Substitutions in a nanobody designed against a bacterial MazF toxin

The target was the bacterial protein annotated as transcriptional modulator of MazE/toxin MazF.

Target sequence: MNPKLGEVWLADLGIAAKTRPIVIVSRDDPDPPRALVIYVPLTTQNRGSLYEVALPRLQFLERDSTANVQGIASIPTVRIERKLGKLPEEVMLEIKQAIKFALDLQDGAE

Starting nanobody sequence, with both chains numbered sequentially: QWQLVESGGGLVQAGGSLRLSCTASGFTSPNYIMAWYRQTAGNEREWVAFINIYGYATYAKSVKGRFTISRDNAKNTVYLQMNSLKPEDTAVYYCATKDLREPGGEYFKYWGQGTPVTVSS

The predicted pose of the binder on its target:
Amino acid sequence: MNPKLGEVWLADLGIAAKTRPIVIVSRDDPDPPRALVIYVPLTTQNRGSLYEVALPRLQFLERDSTANVQGIASIPTVRIERKLGKLPEEVMLEIKQAIKFALDLQDGAE
Amino acid sequence: QWQLVESGGGLVQAGGSLRLSCTASGFTSPNYIMAWYRQTAGNEREWVAFINIYGYATYAKSVKGRFTISRDNAKNTVYLQMNSLKPEDTAVYYCATKDLREPGGEYFKYWGQGTPVTVSS
Repeated sequence: MNPKLGEVWLADLGIAAKTRPIVIVSRDDPDPPRALVIYVPLTTQNRGSLYEVALPRLQFLERDSTANVQGIASIPTVRIERKLGKLPEEVMLEIKQAIKFALDLQDGAE
Repeated sequence: QWQLVESGGGLVQAGGSLRLSCTASGFTSPNYIMAWYRQTAGNEREWVAFINIYGYATYAKSVKGRFTISRDNAKNTVYLQMNSLKPEDTAVYYCATKDLREPGGEYFKYWGQGTPVTVSS
């Protein structure tokens, strides 16, 4: 199993004994040094912050959702269970910009 | 109600430059992504550039290094500086915006009517 950048999966985050949707934000790597992925969780709550990216309507999600970039983390690949779909490219670009904001990163070459 | 108006399009020779402007009016909150798209006849609109409220810009590969997006939040205006223009850049250019706080529906809710750009060889 090799979850790819921009894919949305159900994963066991260890919270309330249920799986939750996440988007993969780590680069595609066919031979990663560790069995981990980096993700941003999806939530149905939007608090109106700059750490959040409101998603468009996606047929593979039951409820309209928001990517909570403040919740960015890593998880063992074995906890990633079922692929739901993939985010549109423009949504991923917004998420990357929100990650830069959240991590206080500046564009050096862009 | 939101209204987006593009300007600055026209006819230019290959290698030339144009600067497009997009002014938003009727907007009560400034916390939105601003973007440029372009469309050729018979094709879907194609993303060109995004800029967020902090000035973080991202570009399509086909325009990176030639186009620069910028914004002036005091004027609710986004600019697209287009340099080293090629005939392949010929299209109608649209600006668009998205509310950061409303999930669901279309990704971009508000669109301008477009400004045509023609690059002759």

All structures and effects on binding described here were predicted by computation, and none was measured.

Trial 1. R101Q/G104N altered CDR3, where binder R101 lay against target G48 and binder G104 shared a backbone hydrogen bond with target L55. According to the model, the pair likely diminished binding greatly, and the starting design remained the parent sequence. The variant could not be placed reliably on the target. Glycine may have allowed a close approach or loop conformation that asparagine could not, although its loss was not tested separately.

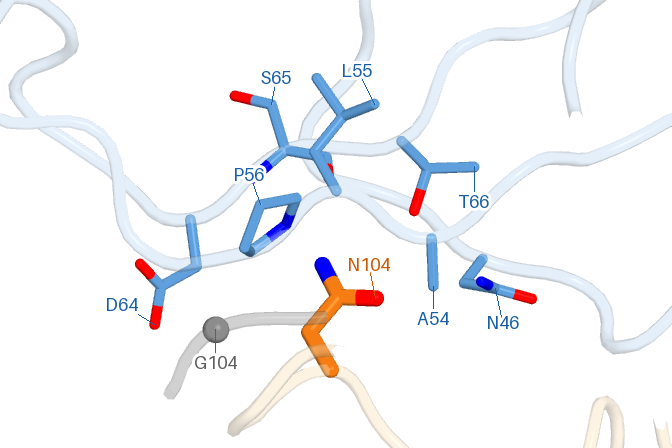
G104N laid onto the parent pose, with the old residue in gray, the new side chain in orange and target residues, including A54, L55 and P56, in blue. In every panel, a dashed line is a polar contact in that particular model; the description keeps to bonds found in a majority of the models.

Trial 2. A57H/L100N replaced binder A57 in CDR2, which grazed target Q97, and binder L100 in CDR3, which brushed target N46, L50, A54 and E94. The predicted affinity exceeded that of the parent sequence, and both substitutions were carried forward. In a shifted pose, binder H57 hydrogen-bonded to target K100 and Q106, while binder N100 bonded to target N46 and the S49 backbone. Turning marginal contacts into polar ones plausibly helped, but neither substitution could be credited alone.

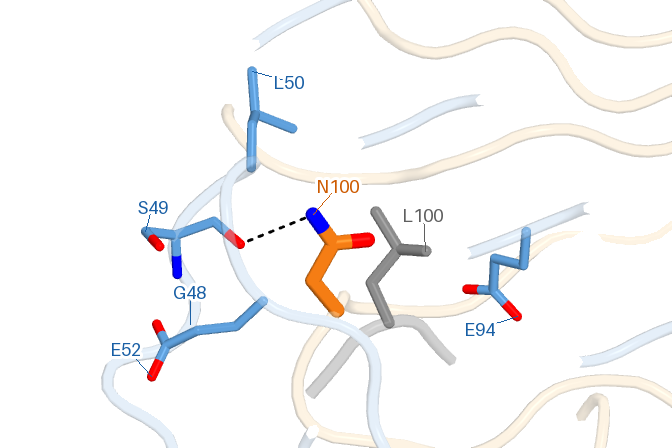
L100N beside target G48, S49, L50, E52 and E94.

Trial 3. N31T/G104R changed binder N31 in CDR1, which hydrogen-bonded to the target G48 backbone and rested on L50, and binder G104, now only loosely touching target E90 and E94. Computational assessment placed the variant far below the parent sequence, and it was discarded. No dependable binding pose emerged. The result echoed trial 1 in suggesting a need for glycine at position 104, though N31T may have contributed.

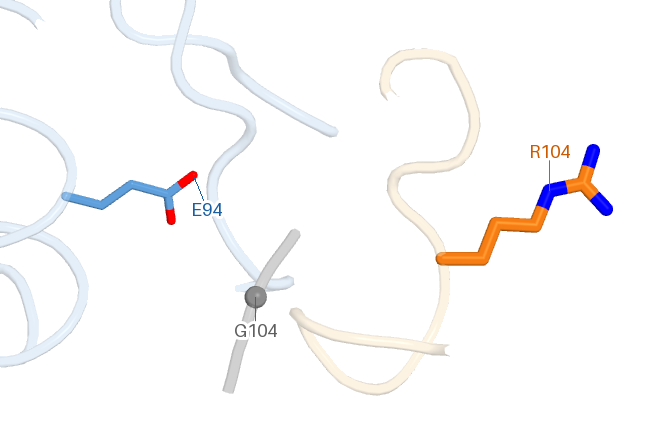
G104R laid onto the parent pose, with target E94.

Trial 4. N100I/P103T replaced binder N100, hydrogen-bonded to target N46 and S49, and binder P103 in CDR3, which packed against target A54 and P56. The model indicated that binding likely weakened, so the parent sequence was kept. The pose moved, binder I100 only skimmed the target, and binder T103 retained packing against target A54. Isoleucine cannot form side-chain hydrogen bonds and probably suited the exposed target backbone poorly, but its effect was not isolated.

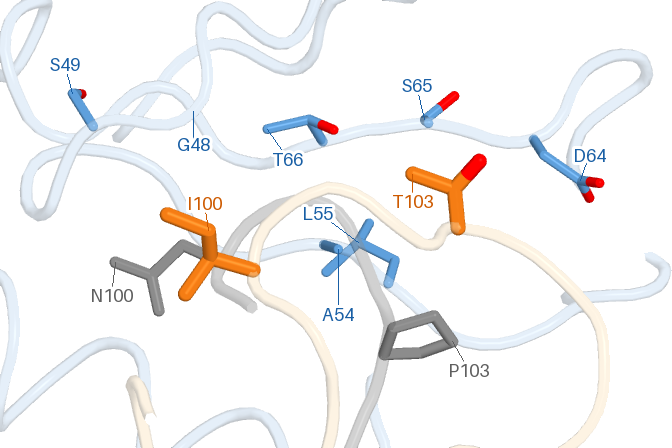
N100I/P103T with target G48, S49, A54 and D64.

Trial 5. P103L exchanged only the binder proline lying against target A54 and P56. The computed affinity roughly equaled that of the parent sequence, and the substitution was not adopted. In a shifted pose, binder L103 reached target N46, A54, D64 and S65, while contacts elsewhere were both gained and lost. Proline thus appeared dispensable here, and broader packing brought no net benefit.

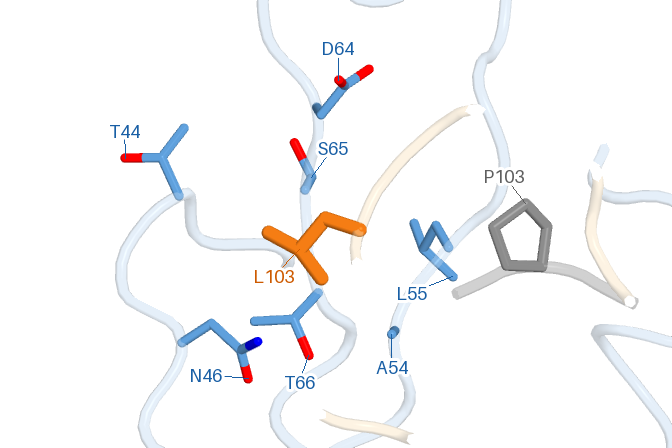
P103L near target N46, A54, D64 and S65, with the parent binder laid onto the new pose.

Trial 6. N100W put a large aromatic group in place of the binder asparagine that engaged target N46, G48 and S49. The prediction ranked it below the parent sequence, and asparagine was retained. Binder W100 packed along target G48 to L50 and hydrogen-bonded to the G48 backbone, but the bonds to target N46 and S49 disappeared. Binder R101 and G105 also lost hydrogen bonds, suggesting that accommodating the ring disturbed the rest of CDR3.

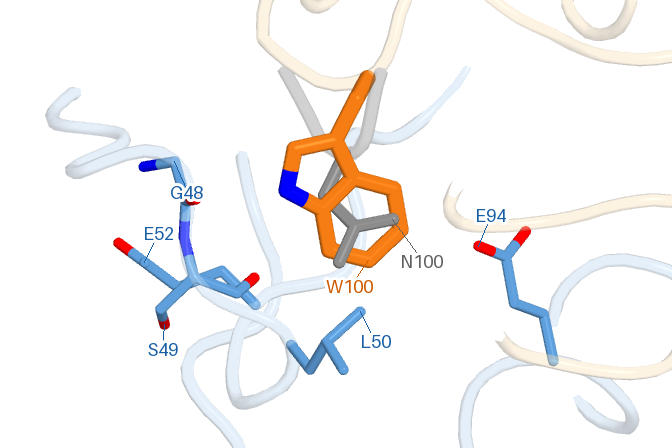
N100W alongside target G48, S49 and L50.

Trial 7. E102M replaced a binder CDR3 glutamate that made only glancing contact with target A54. By the model's account, it likely enhanced binding, and it joined the parent sequence. Methionine touched target A54 just as lightly, so local contacts did not explain the gain. The pose shifted, with binder N31 bonding to the target S49 backbone, binder I53 meeting target L50 and binder T58 bonding to target Q97. Removing a negative charge may have helped near a target surface bearing E52, D64 and E94.

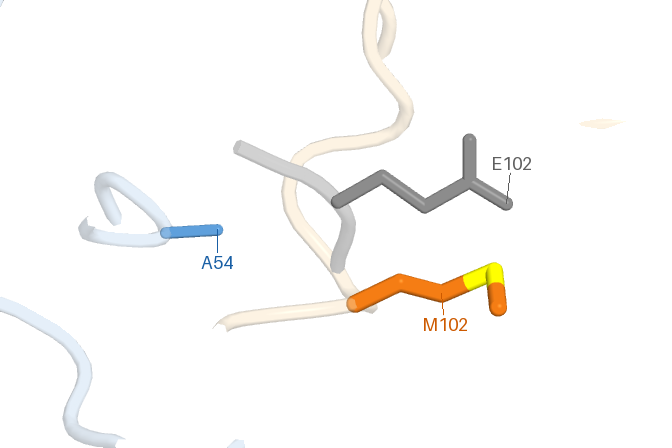
E102M next to target A54.

Trial 8. F50Y added a hydroxyl to binder F50 in CDR2, whose ring lay against target L93 and E94. Its predicted affinity trailed that of the parent sequence, and phenylalanine stayed. Tyrosine preserved the packing and hydrogen-bonded to target E90, but binder N31, T58 and N100 lost bonds to target S49, Q97 and E94, respectively. The new bond, even with gains at binder Y56 and H57, apparently did not repay those losses.

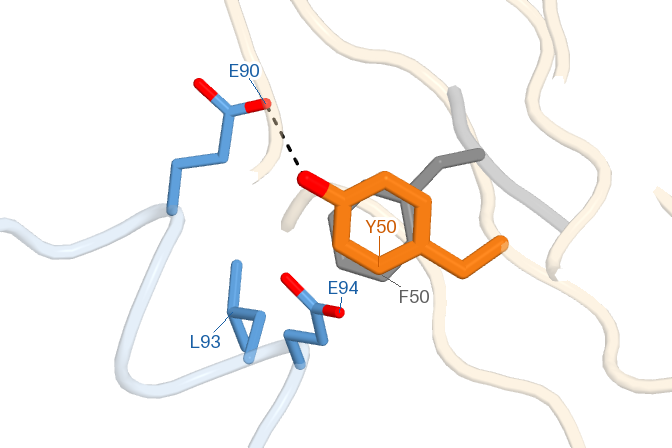
F50Y with target E90, L93 and E94.

Trial 9. K98M/P103V changed binder K98 in CDR3, which formed a salt bridge with target E94 and a hydrogen bond to the A54 backbone, and binder P103, which rested on target A54 and D64. Modelling placed the pair far below the parent sequence, and it was dropped. The bound arrangement was too uncertain to interpret. Methionine lacks the charged amine behind the lysine's interactions, a likely cause, although the branched valine may also have mattered.

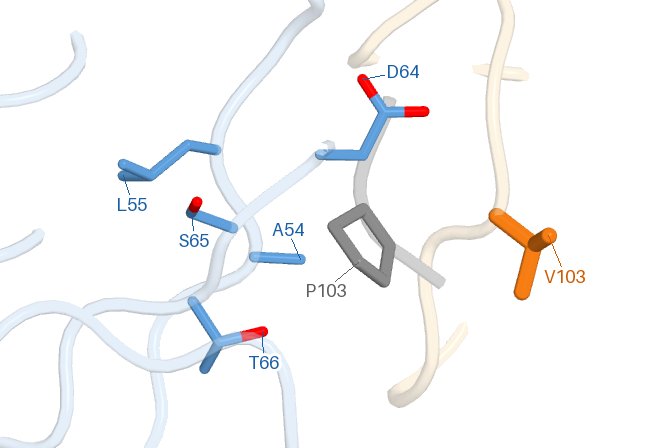
P103V laid onto the parent pose, near target A54, L55 and D64.

Trial 10. P103M/G105D replaced binder P103, against target A54 and D64, and binder G105 in CDR3, whose backbone hydrogen-bonded to that of target R57. The model pointed to greatly diminished binding, and the parent sequence stood. No trustworthy pose was obtained. Because leucine had been tolerated at position 103, suspicion fell more on the aspartate, which added charge and bulk at a backbone contact, but this remained an inference.

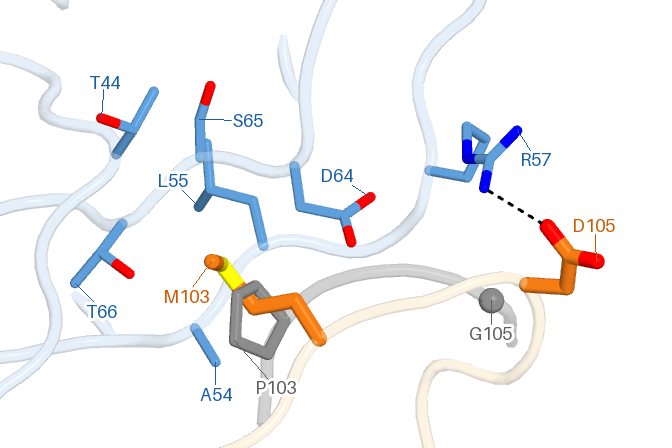
P103M/G105D with target A54, L55, R57 and D64.

Trial 11. K98R/N100I altered binder K98, which linked target E94 and the A54 backbone, and binder N100, which now hydrogen-bonded to target N46, A54 and E94 and lay against V53. The expected affinity fell far short of that of the parent sequence, and neither substitution was kept. The model found no convincing placement. Preserving the positive charge was therefore insufficient in this pair. The larger arginine may have fitted poorly, isoleucine may have broken the shared polar network, or both.

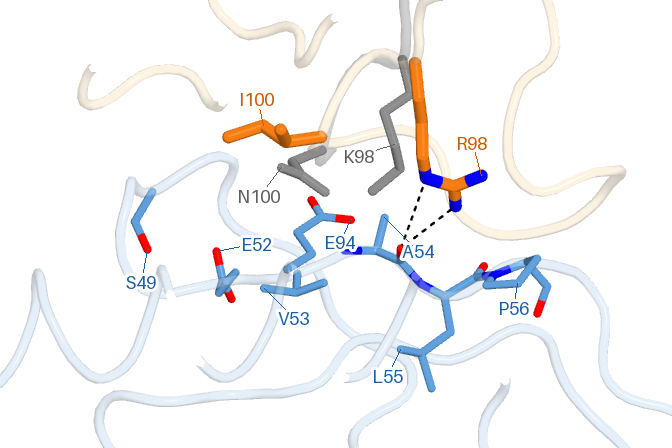
K98R/N100I among target E52, V53, A54 and E94.

Trial 12. N100R introduced a long, charged side chain where binder N100 contacted target N46, V53, A54 and E94. The calculation put it below the parent sequence, which was retained. Arginine kept the backbone bond to target N46 but otherwise bonded to the backbone of target G48 and S49, while binder N31 lost its contacts with target S49 and L50. It was probably too long for the site that asparagine occupied.

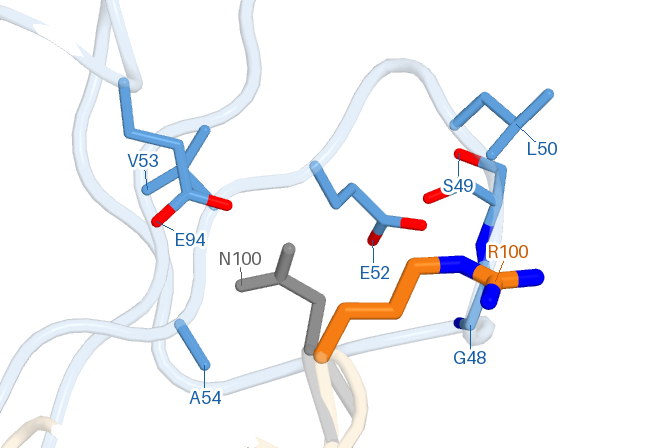
N100R near target G48, S49, V53, A54 and E94.

Trial 13. N100G removed the binder side chain that lay among target V53, A54 and E94. According to the model, binding was likely much weaker, and the substitution was rejected. Glycine made only faint contact with target A54, and binder I53 and T58 lost interactions with target L50 and Q97. This single substitution suggested that asparagine did more than avoid crowding, supplying hydrogen bonds and perhaps restraining the loop.

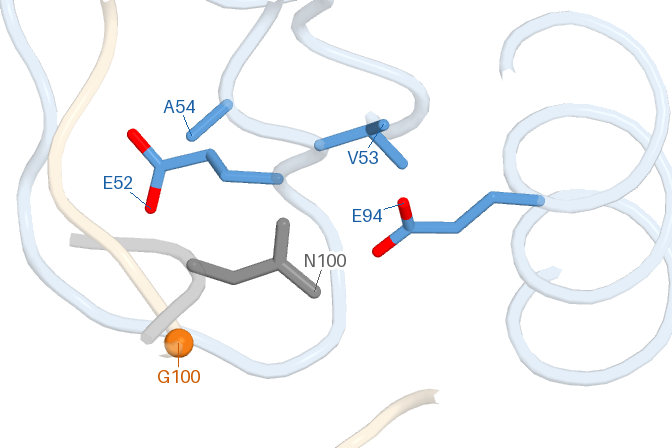
N100G with target E52, V53, A54 and E94.

Trial 14. Y56D/P103S replaced binder Y56 in CDR2, which packed against target K100, F101 and G108 and hydrogen-bonded to the L105 backbone, and binder P103, beside target A54 and D64. The modelled affinity trailed that of the parent sequence, and the pair was set aside. Binder D56 contacted only target Q97, whereas binder S103 gained hydrogen bonds to target S65 and T66. Loss of the aromatic contacts plausibly outweighed those bonds, though the effects were not separated.

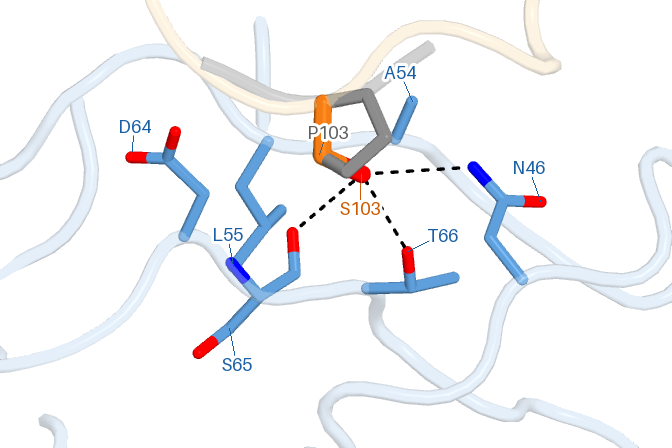
P103S beside target D64, S65 and T66.

Trial 15. G105A added a methyl group to the binder glycine that paired with the target R57 backbone. The prediction placed it about level with the parent sequence, and glycine was kept. Alanine merely brushed target P56 and R57, while binder N52 and Y56 gained hydrogen bonds to target Q97 and D104. These may have offset the lost backbone bond and further losses at binder T58 and N100.

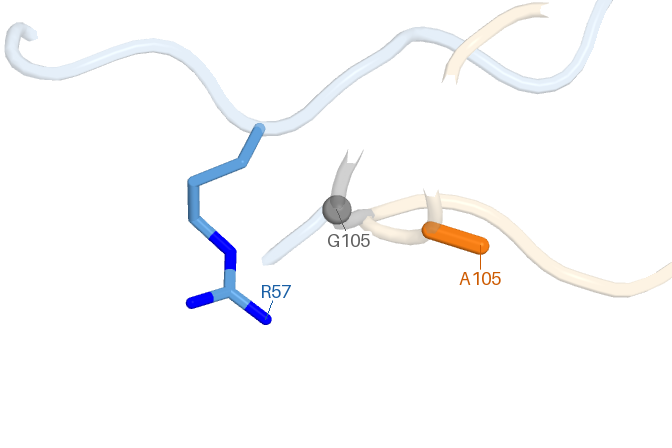
G105A next to target R57.

Trial 16. N31P/H57T changed binder N31, which hydrogen-bonded to the target S49 backbone and lay on L50, and binder H57, whose backbone bonded to target Q97. The model indicated that binding likely strengthened, and both substitutions entered the parent sequence. Binder P31 had no persistent target contact and binder T57 only grazed target Q97 and D107, but binder Y32 now packed against target L50 and bonded to its backbone. Proline may have shaped CDR1 to present this neighbor, although H57T could equally have contributed.

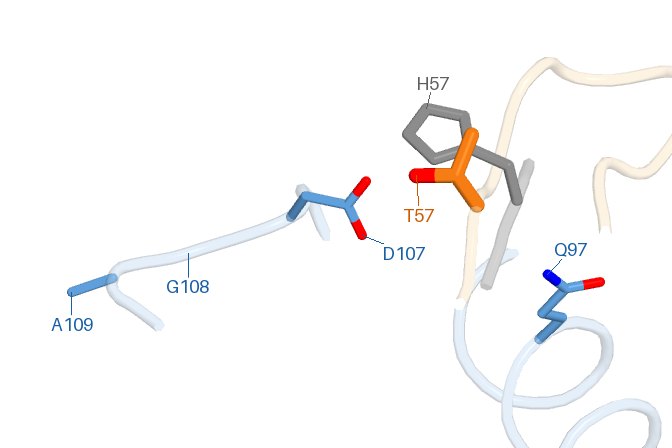
H57T with target Q97, D107, G108 and A109.

Trial 17. Y107A truncated binder Y107 in CDR3, which lay against target P56, E90 and V91 and hydrogen-bonded to target E94 and the E90 backbone. The predicted affinity was far lower than that of the parent sequence, and tyrosine was retained. No reliable complex was obtained. The tyrosine probably served as an anchor, combining packing and hydrogen bonding between a target loop and helix.

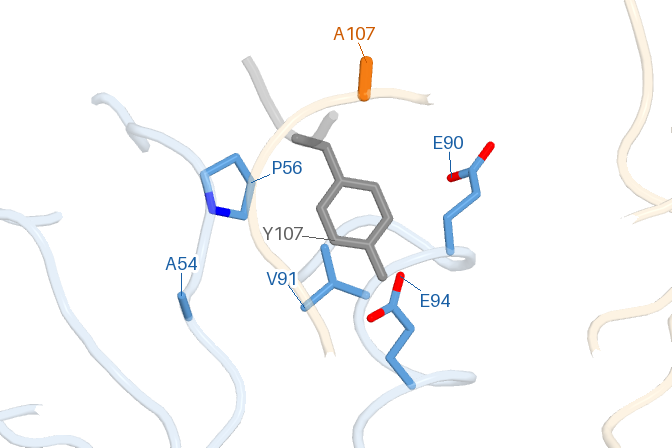
Y107A among target P56, E90, V91 and E94.

Trial 18. Y56A/N100P replaced binder Y56, which engaged target Q97, K100, F101 and L105, and binder N100, which hydrogen-bonded to target N46 and the backbone of E52 and A54. Computation ranked the pair far below the parent sequence, and it was discarded. Binder A56 and P100 kept only bonds made through their own backbones, to target Q97 and N46, respectively. The missing side-chain interactions likely explained the decline, in proportions that could not be determined.

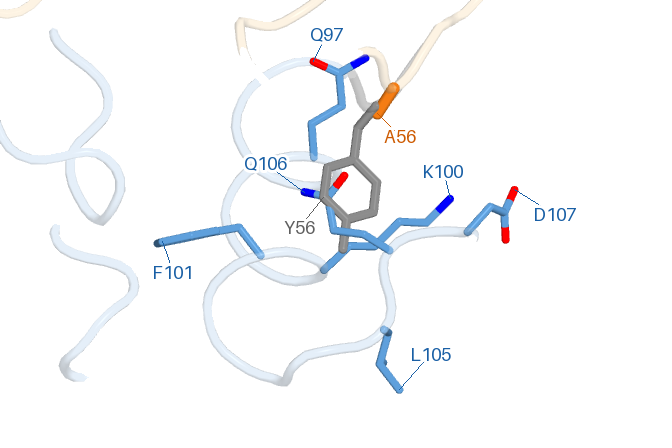
Y56A near target Q97, K100, F101 and L105.

Trial 19. Y56I/G104D altered the same binder tyrosine, lying against target Q97, K100 and F101, and binder G104, whose backbone paired with that of target L55. By the model's account, binding likely diminished sharply, leaving the parent sequence unchanged. The variant had no credible pose. Either substitution could have been responsible, since isoleucine lacks tyrosine's reach and hydroxyl, and aspartate restricts a backbone more than glycine does.

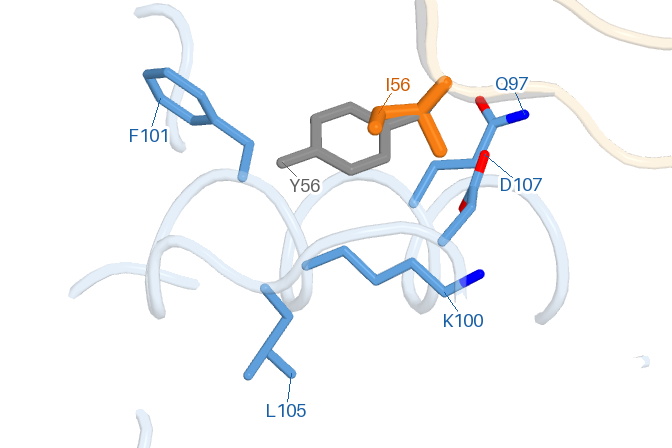
Y56I laid onto the parent pose, with target Q97, K100, F101 and L105.

The best design overall carried N31P/A57T/L100N/E102M relative to the start. It was predicted to bind far better than the starting nanobody, with moderate confidence in the modelled interface.

Final sequence: QWQLVESGGGLVQAGGSLRLSCTASGFTSPPYIMAWYRQTAGNEREWVAFINIYGYTTYAKSVKGRFTISRDNAKNTVYLQMNSLKPEDTAVYYCATKDNRMPGGEYFKYWGQGTPVTVSS

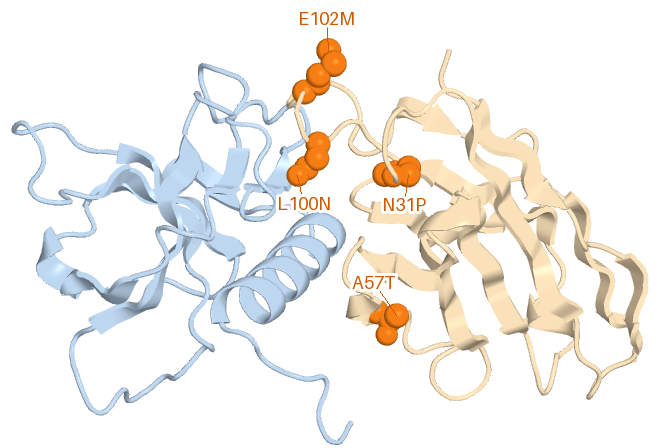
The whole final complex, with the target in pale blue, the binder in pale orange and side chains differing from the start as orange spheres.

The predictions favored a binder that engaged both the target helix from E90 to F101 and the exposed backbone from N46 to R57. In CDR3, the clearest preferences were tyrosine at 107, bridging target P56 and the helix, and a compact polar asparagine at 100, bonding to the target backbone. Paired substitutions also supported lysine at 98, opposite target E94, and glycine at 104, against target L55. In CDR2, they supported tyrosine at 56, covering target Q97, K100 and F101. Binder W47, F50 and T58 packed around target L93, with phenylalanine preferred to tyrosine at 50. Binder Y32 and Y54 covered target L50, although neither was itself varied.

Predicted gains also came from residues with little direct contact, namely methionine in place of glutamate at binder 102, and proline at 31 together with threonine at 57. Leucine at 103 and alanine at 105 were tolerated without benefit. The predictions disfavored a bulky or absent side chain at binder 100 and truncation of Y107 and, less certainly, replacement of binder Y56, K98 or G104 or an aspartate at 105. They gave little reward to new local contacts that came at the expense of existing ones.